Substitutions in a minibinder against a Chryseobacterium protein

The target is a T9SS C-terminal target domain-containing protein from Chryseobacterium.

The target sequence, which may cover just one domain: MKKLFLLAAAFISFSLSAQSLPPVYIQNYTPNYVEFTLNKSNLGNVGGGCTPTLESRDATNNLLKLGFTNNPSISIDANYDGNVNNTFALNTAVPTTPQVGRWIVNANYAAPFTAPSGVLTTFSTATTWTGTKFGIKDQSGVNTGGYYYLGQICGSSTVISDLTGNVIPSNMSGGAFFTAGGATWIVIY

The starting binder: EFTLDDFERKFLNSPDFYRFGRRNPRLYHIFFSIMRRALSLGFSEEQMEELSEALLDIFDKHLRR

All structures and binding outcomes here are computed predictions, with no affinity measurements behind them.

We begin with E50L, in the binder's fourth helix, and the calculation disfavors it. The original Glu50 lies against the target's Ala180 and hydrogen bonds to the backbone of Gly181. Leucine could offer a greasy surface to the alanine, but it has no polar group for that bond. The resulting complex cannot be modelled with confidence, so the missing bond is only a plausible explanation.

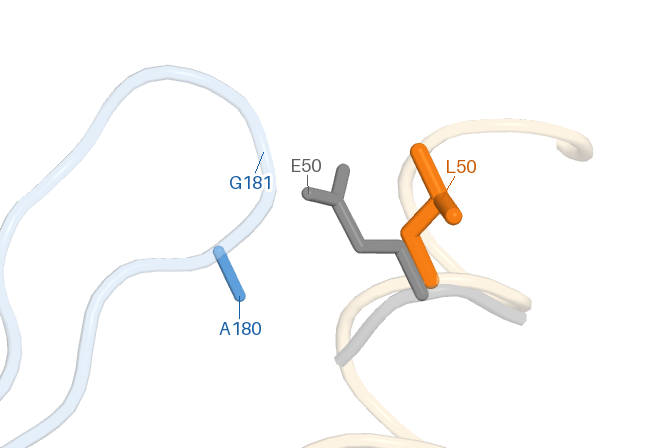
E50L is shown near the target's Ala180 and Gly181, with the old side chain in gray, the new one in orange and target residues in blue. Only one of the repeated predictions is pictured each time, with dashes for its possible hydrogen bonds; the text goes by what most predictions agree on, which may be fewer bonds.

At the same position, E50R also gives lower predicted affinity than the starting design, and no reliable binding arrangement emerges. Arginine is polar, but its side chain donates hydrogen bonds where glutamate accepts them. If the target's Gly181 is offering its backbone NH, arginine would be a poor partner.

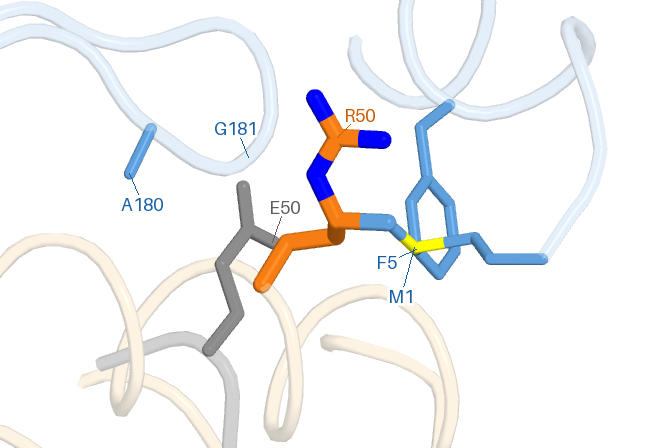
E50R is shown with the target's Ala180 and Gly181, along with Met1 and Phe5.

Farther along the fourth helix, H62W leaves computed binding about where it was. The binder's His62 both touches the target's Tyr189 and hydrogen bonds to it. Tryptophan keeps the contact without the bond, and the binder's Phe59 loses its own contact with that tyrosine. Perhaps the larger ring makes up for these losses, but there is no net gain, and histidine stays.

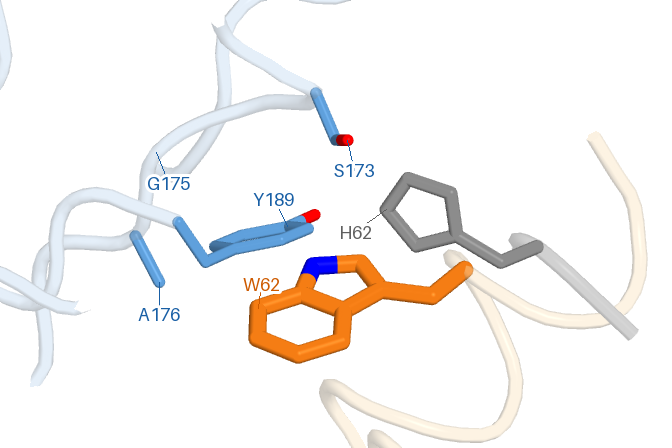
H62W is shown among the target's Ser173, Gly175, Ala176 and Tyr189.

Turning to the binder's third helix, we have I30R, which underperforms in silico. Ile30 rests on the target's Tyr29, a natural pairing of a compact hydrocarbon with an aromatic ring. With arginine, the placement of the binder becomes uncertain. A long, charged side chain may simply fit this spot less well.

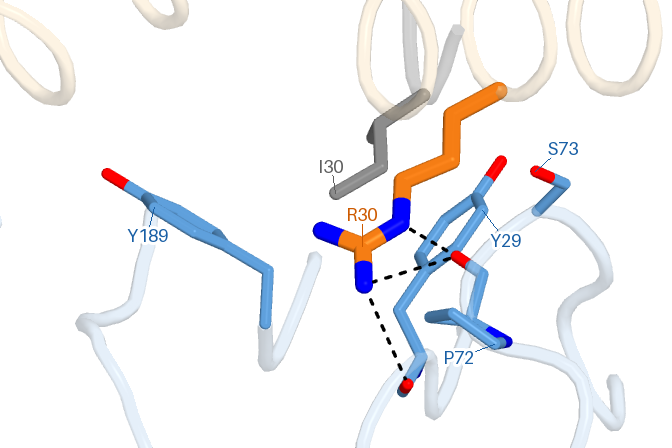
I30R is shown with the target's Tyr29, Pro72, Ser73 and Tyr189.

With F43E, in the loop between the third and fourth helices, computed binding goes down. The binder's Phe43 nestles against Tyr25, Gly181 and Trp185 of the target. Glutamate takes away the ring and brings a charge to a largely nonpolar patch, where shedding its water would be costly. That is a likely cause, though the model gives no dependable structure to check it against.

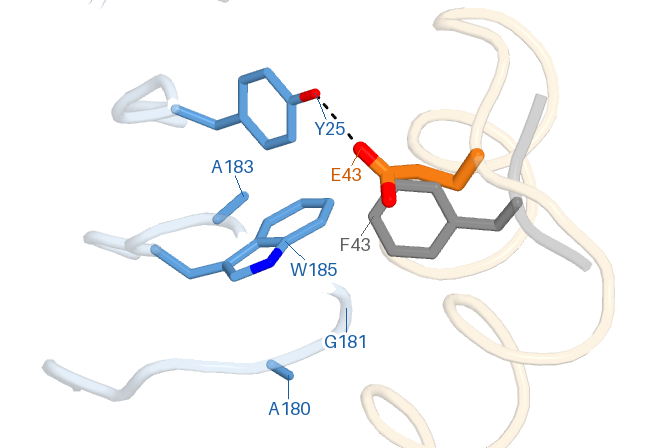
F43E is shown beside the target's Tyr25, Ala180, Gly181, Ala183 and Trp185.

The design carrying L55R, back in the fourth helix, is inferior by the score. Leu55 covers the target's Phe178 together with the binder's Leu51, Ala54 and Ile58. The prediction does not settle on a trustworthy complex for arginine, and we can infer that a charge is hard to accommodate within this hydrophobic cluster.

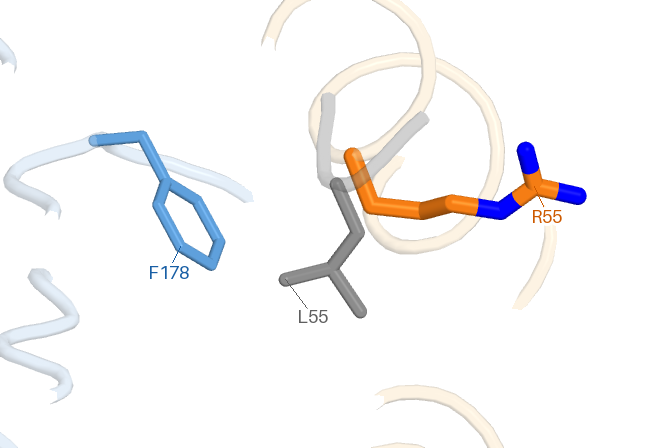
L55R is shown next to the target's Phe178.

Next comes I34P, and predicted affinity is lower. From the third helix, the binder's Ile34 reaches the target's Tyr29, Trp185 and Val187. Proline lacks the backbone NH that a helix needs for its regular hydrogen bonding, and it tends to introduce a kink. With no convincing model of the complex, we cannot separate the loss of isoleucine's contacts from possible damage to the helix.

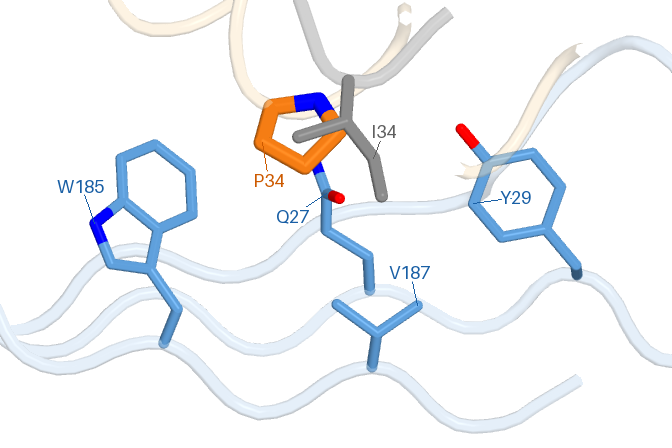
I34P is shown with the target's Gln27, Tyr29, Trp185 and Val187.

One helical turn along, A38V is disfavored by the calculation. The binder's Ala38 sets its methyl group against the target's Trp185. Valine is also hydrophobic, but it is bulkier, branches close to the backbone and is less comfortable in a helix. Its binding mode is unresolved, so we can only suspect that there is little room beside the tryptophan.

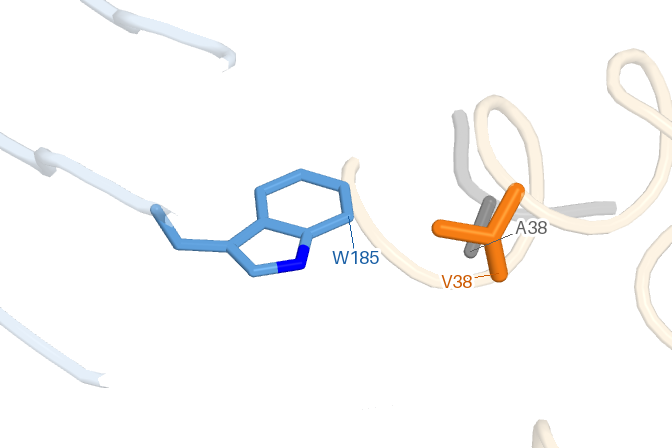
A38V is shown alongside the target's Trp185.

We return to the fourth helix with E50K, which underperforms the starting design in silico and yields no confident placement on the target. Like arginine, lysine reverses the charge and cannot accept a hydrogen bond through its side chain. Leucine cannot accept one either, so these results all fit a need for glutamate's bond to the target's Gly181.

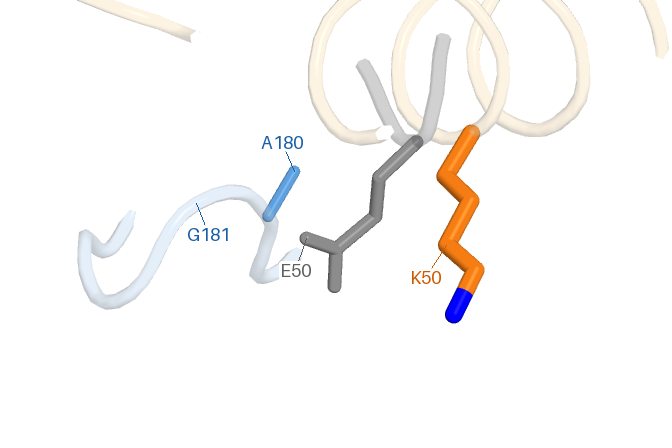
E50K is shown near the target's Ala180 and Gly181.

For S33F, in the third helix, predicted affinity is essentially unchanged. The binder's Ser33 touches the target's Tyr29 and hydrogen bonds to it. Phenylalanine gives up the bond, keeps the contact and extends to the target's Ile74 and Ser75. Elsewhere, the binder's His62 no longer lies snugly against the target's Tyr189. The gains and losses appear to cancel, and the starting design remains the running best.

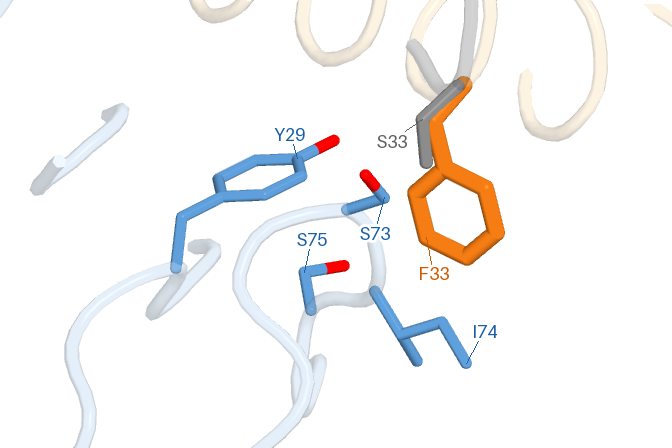
S33F is shown with the target's Tyr29, Ser73, Ile74 and Ser75.

Placing the same ring one turn earlier, with I30F, makes computed binding go down. Phenylalanine preserves the hydrophobic character of the binder's Ile30, which sits on the target's Tyr29, yet the modelled complex is unreliable. Since arginine is also disfavored here, size and shape may matter, as both replacements are larger than isoleucine.

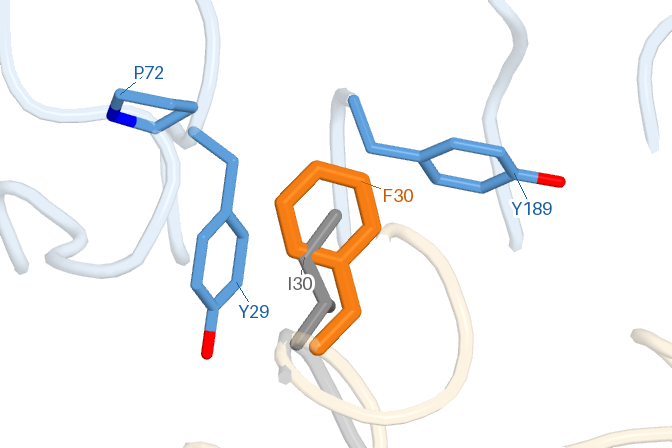
I30F is shown among the target's Tyr29, Pro72 and Tyr189.

Now take S33H, which outperforms the starting design in silico by a wide margin. Histidine reaches the target's Tyr29, Ile74 and Ser75, just as phenylalanine does, but it also keeps the hydrogen bond to Tyr29 that serine makes. The comparison suggests that this site rewards a ring that can both cover surface and make polar contacts. This design becomes the running best, and His33 is carried forward.

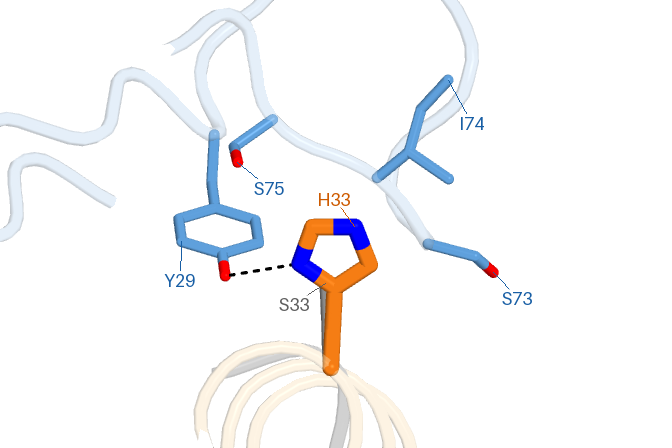
S33H is shown with the target's Tyr29, Ser73, Ile74 and Ser75.

On that background, E50I gives much lower predicted affinity. Where the binder's Glu50 touches the target's Ala180 and bonds to the backbone of Gly181, isoleucine makes no lasting contact with the target. The binder's Phe43 picks up a contact with Ala180, while its His62 loses the hydrogen bond to the target's Tyr189. As with leucine, arginine and lysine, the lack of a side-chain acceptor is a reasonable explanation, and we keep glutamate.

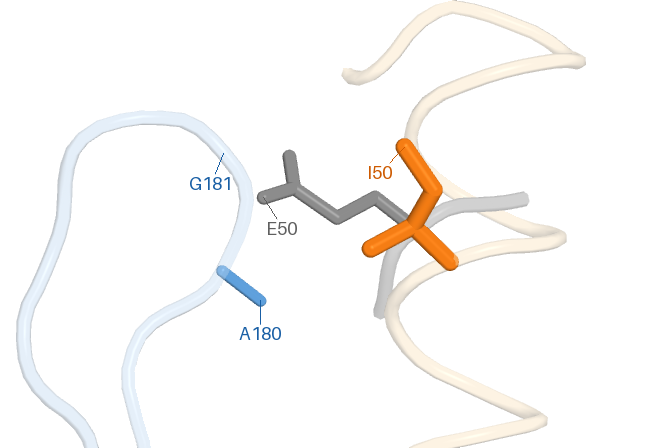
E50I is shown near the target's Ala180 and Gly181.

In the third helix, R37Q comes out about level with the running best in the calculation. The binder's Arg37 forms a salt bridge with the target's Asp77. Glutamine exchanges this for hydrogen bonds to Asp77 and to the target's Gln27. A neutral amide seems to serve about as well as the charged pair, and the substitution is not retained.

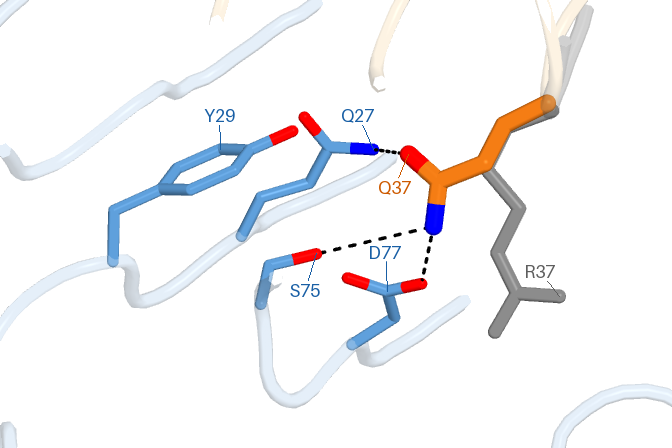
R37Q is shown with the target's Gln27, Tyr29, Ser75 and Asp77.

With R37Y at the same site, computed binding goes up. Tyrosine also gives up the salt bridge, and lies against both Asp77 and Trp185 of the target. The binder's Arg26 gains a contact with the target's Pro72 as well. Given the glutamine result, the positive charge appears dispensable, and the advantage may come from extending the nonpolar contact around Trp185. The running best now carries His33 and Tyr37.

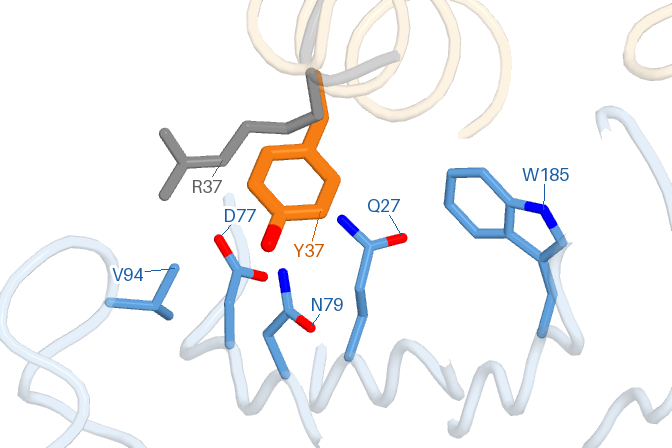
R37Y is shown among the target's Gln27, Asp77, Asn79, Val94 and Trp185.

The next design adds I34T and is superior by the score. Isoleucine here makes nonpolar contacts with the target's Tyr29, Trp185 and Val187. Threonine, similarly branched but smaller and carrying a hydroxyl, keeps Trp185 and no longer leans on Tyr29 or Val187. It instead touches the target's Gln27, hydrogen bonds to Gln27 and Tyr29, and bonds to Tyr29 through its own backbone too.

The neighbors adjust with it. The binder's His29 now touches the target's Ser73, and the backbone of its Ile30 bonds to the target's Tyr29. Its His33 trades the bond to Tyr29 for one to the backbone of the target's Ser75. Threonine probably satisfies polar groups that isoleucine can only cover, while avoiding the helix disruption expected of proline. Thr34 joins the running best.

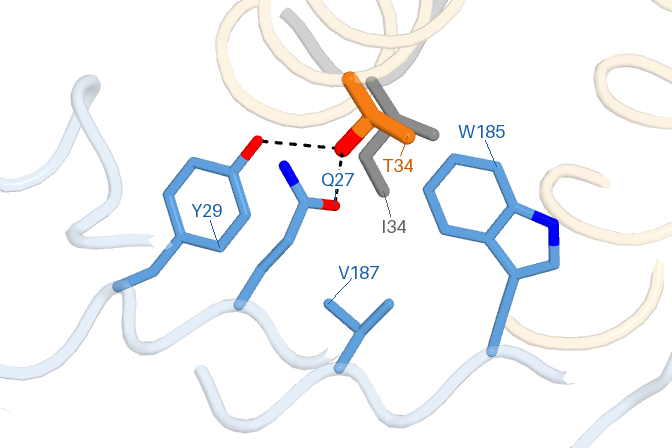
I34T is shown with the target's Gln27, Tyr29, Trp185 and Val187.

In the fourth helix, K61R makes no appreciable difference to predicted affinity. In the running best, the binder's Lys61 only grazes the target's Ser161 and Asp162. Arginine forms a hydrogen bond to the serine and a salt bridge with the aspartate. These added contacts do not explain the flat outcome, although polar bonds near solvent often gain little over bonds to water. Lysine stays.

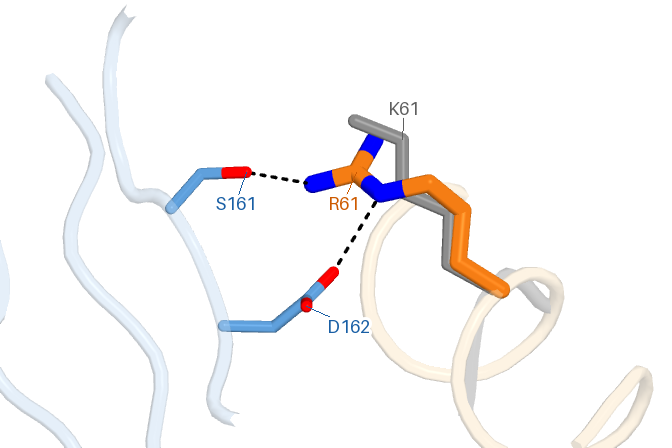
K61R is shown beside the target's Ser161 and Asp162.

The best design overall therefore combines S33H, I34T and R37Y, all in the third helix. Its interface is modelled with confidence, and its predicted affinity is much higher than that of the starting design.

The final binder sequence: EFTLDDFERKFLNSPDFYRFGRRNPRLYHIFFHTMRYALSLGFSEEQMEELSEALLDIFDKHLRR

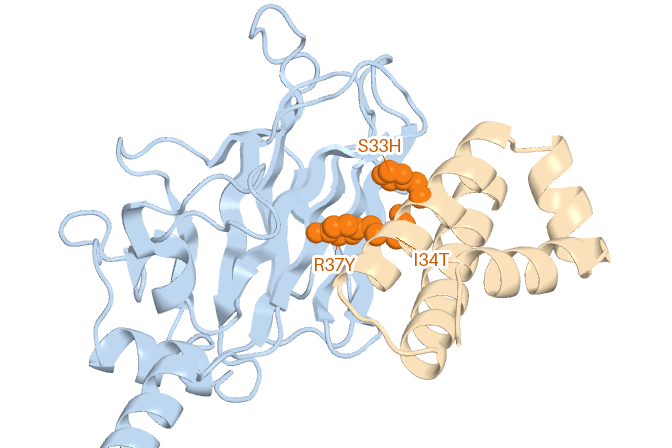
The whole final complex is shown with the target in pale blue, the binder in pale orange and the side chains that differ from the start as orange spheres.

So what does this target want? The predictions favor a hydrophobic footing on its exposed aromatic residues. On the binder, that means Ile30 against the target's Tyr29 and Tyr189, a small Ala38 against Trp185, Phe43 against Tyr25 and Trp185, and Leu55 against Phe178. The binder's Leu27, Leu41, Leu51, Ala54, Ile58 and Phe59 fill out this surface in the model, though their individual importance is untested.

Alongside that footing, the predictions favor well-placed polar groups and rings. These are a hydrogen-bonding ring at binder position 33 by the target's Ile74 and Ser75, a small hydroxyl-bearing side chain at 34 by Gln27 and Tyr29, a tyrosine at 37 by Asp77 and Trp185, and a glutamate at 50 for the backbone of Gly181. Binder positions 61 and 62 tolerate the substitutions tried without a computed gain. The calculations argue against charges at positions 30, 43 and 55, extra bulk at 30 and 38, proline at 34, and hydrophobic or positively charged replacements for Glu50.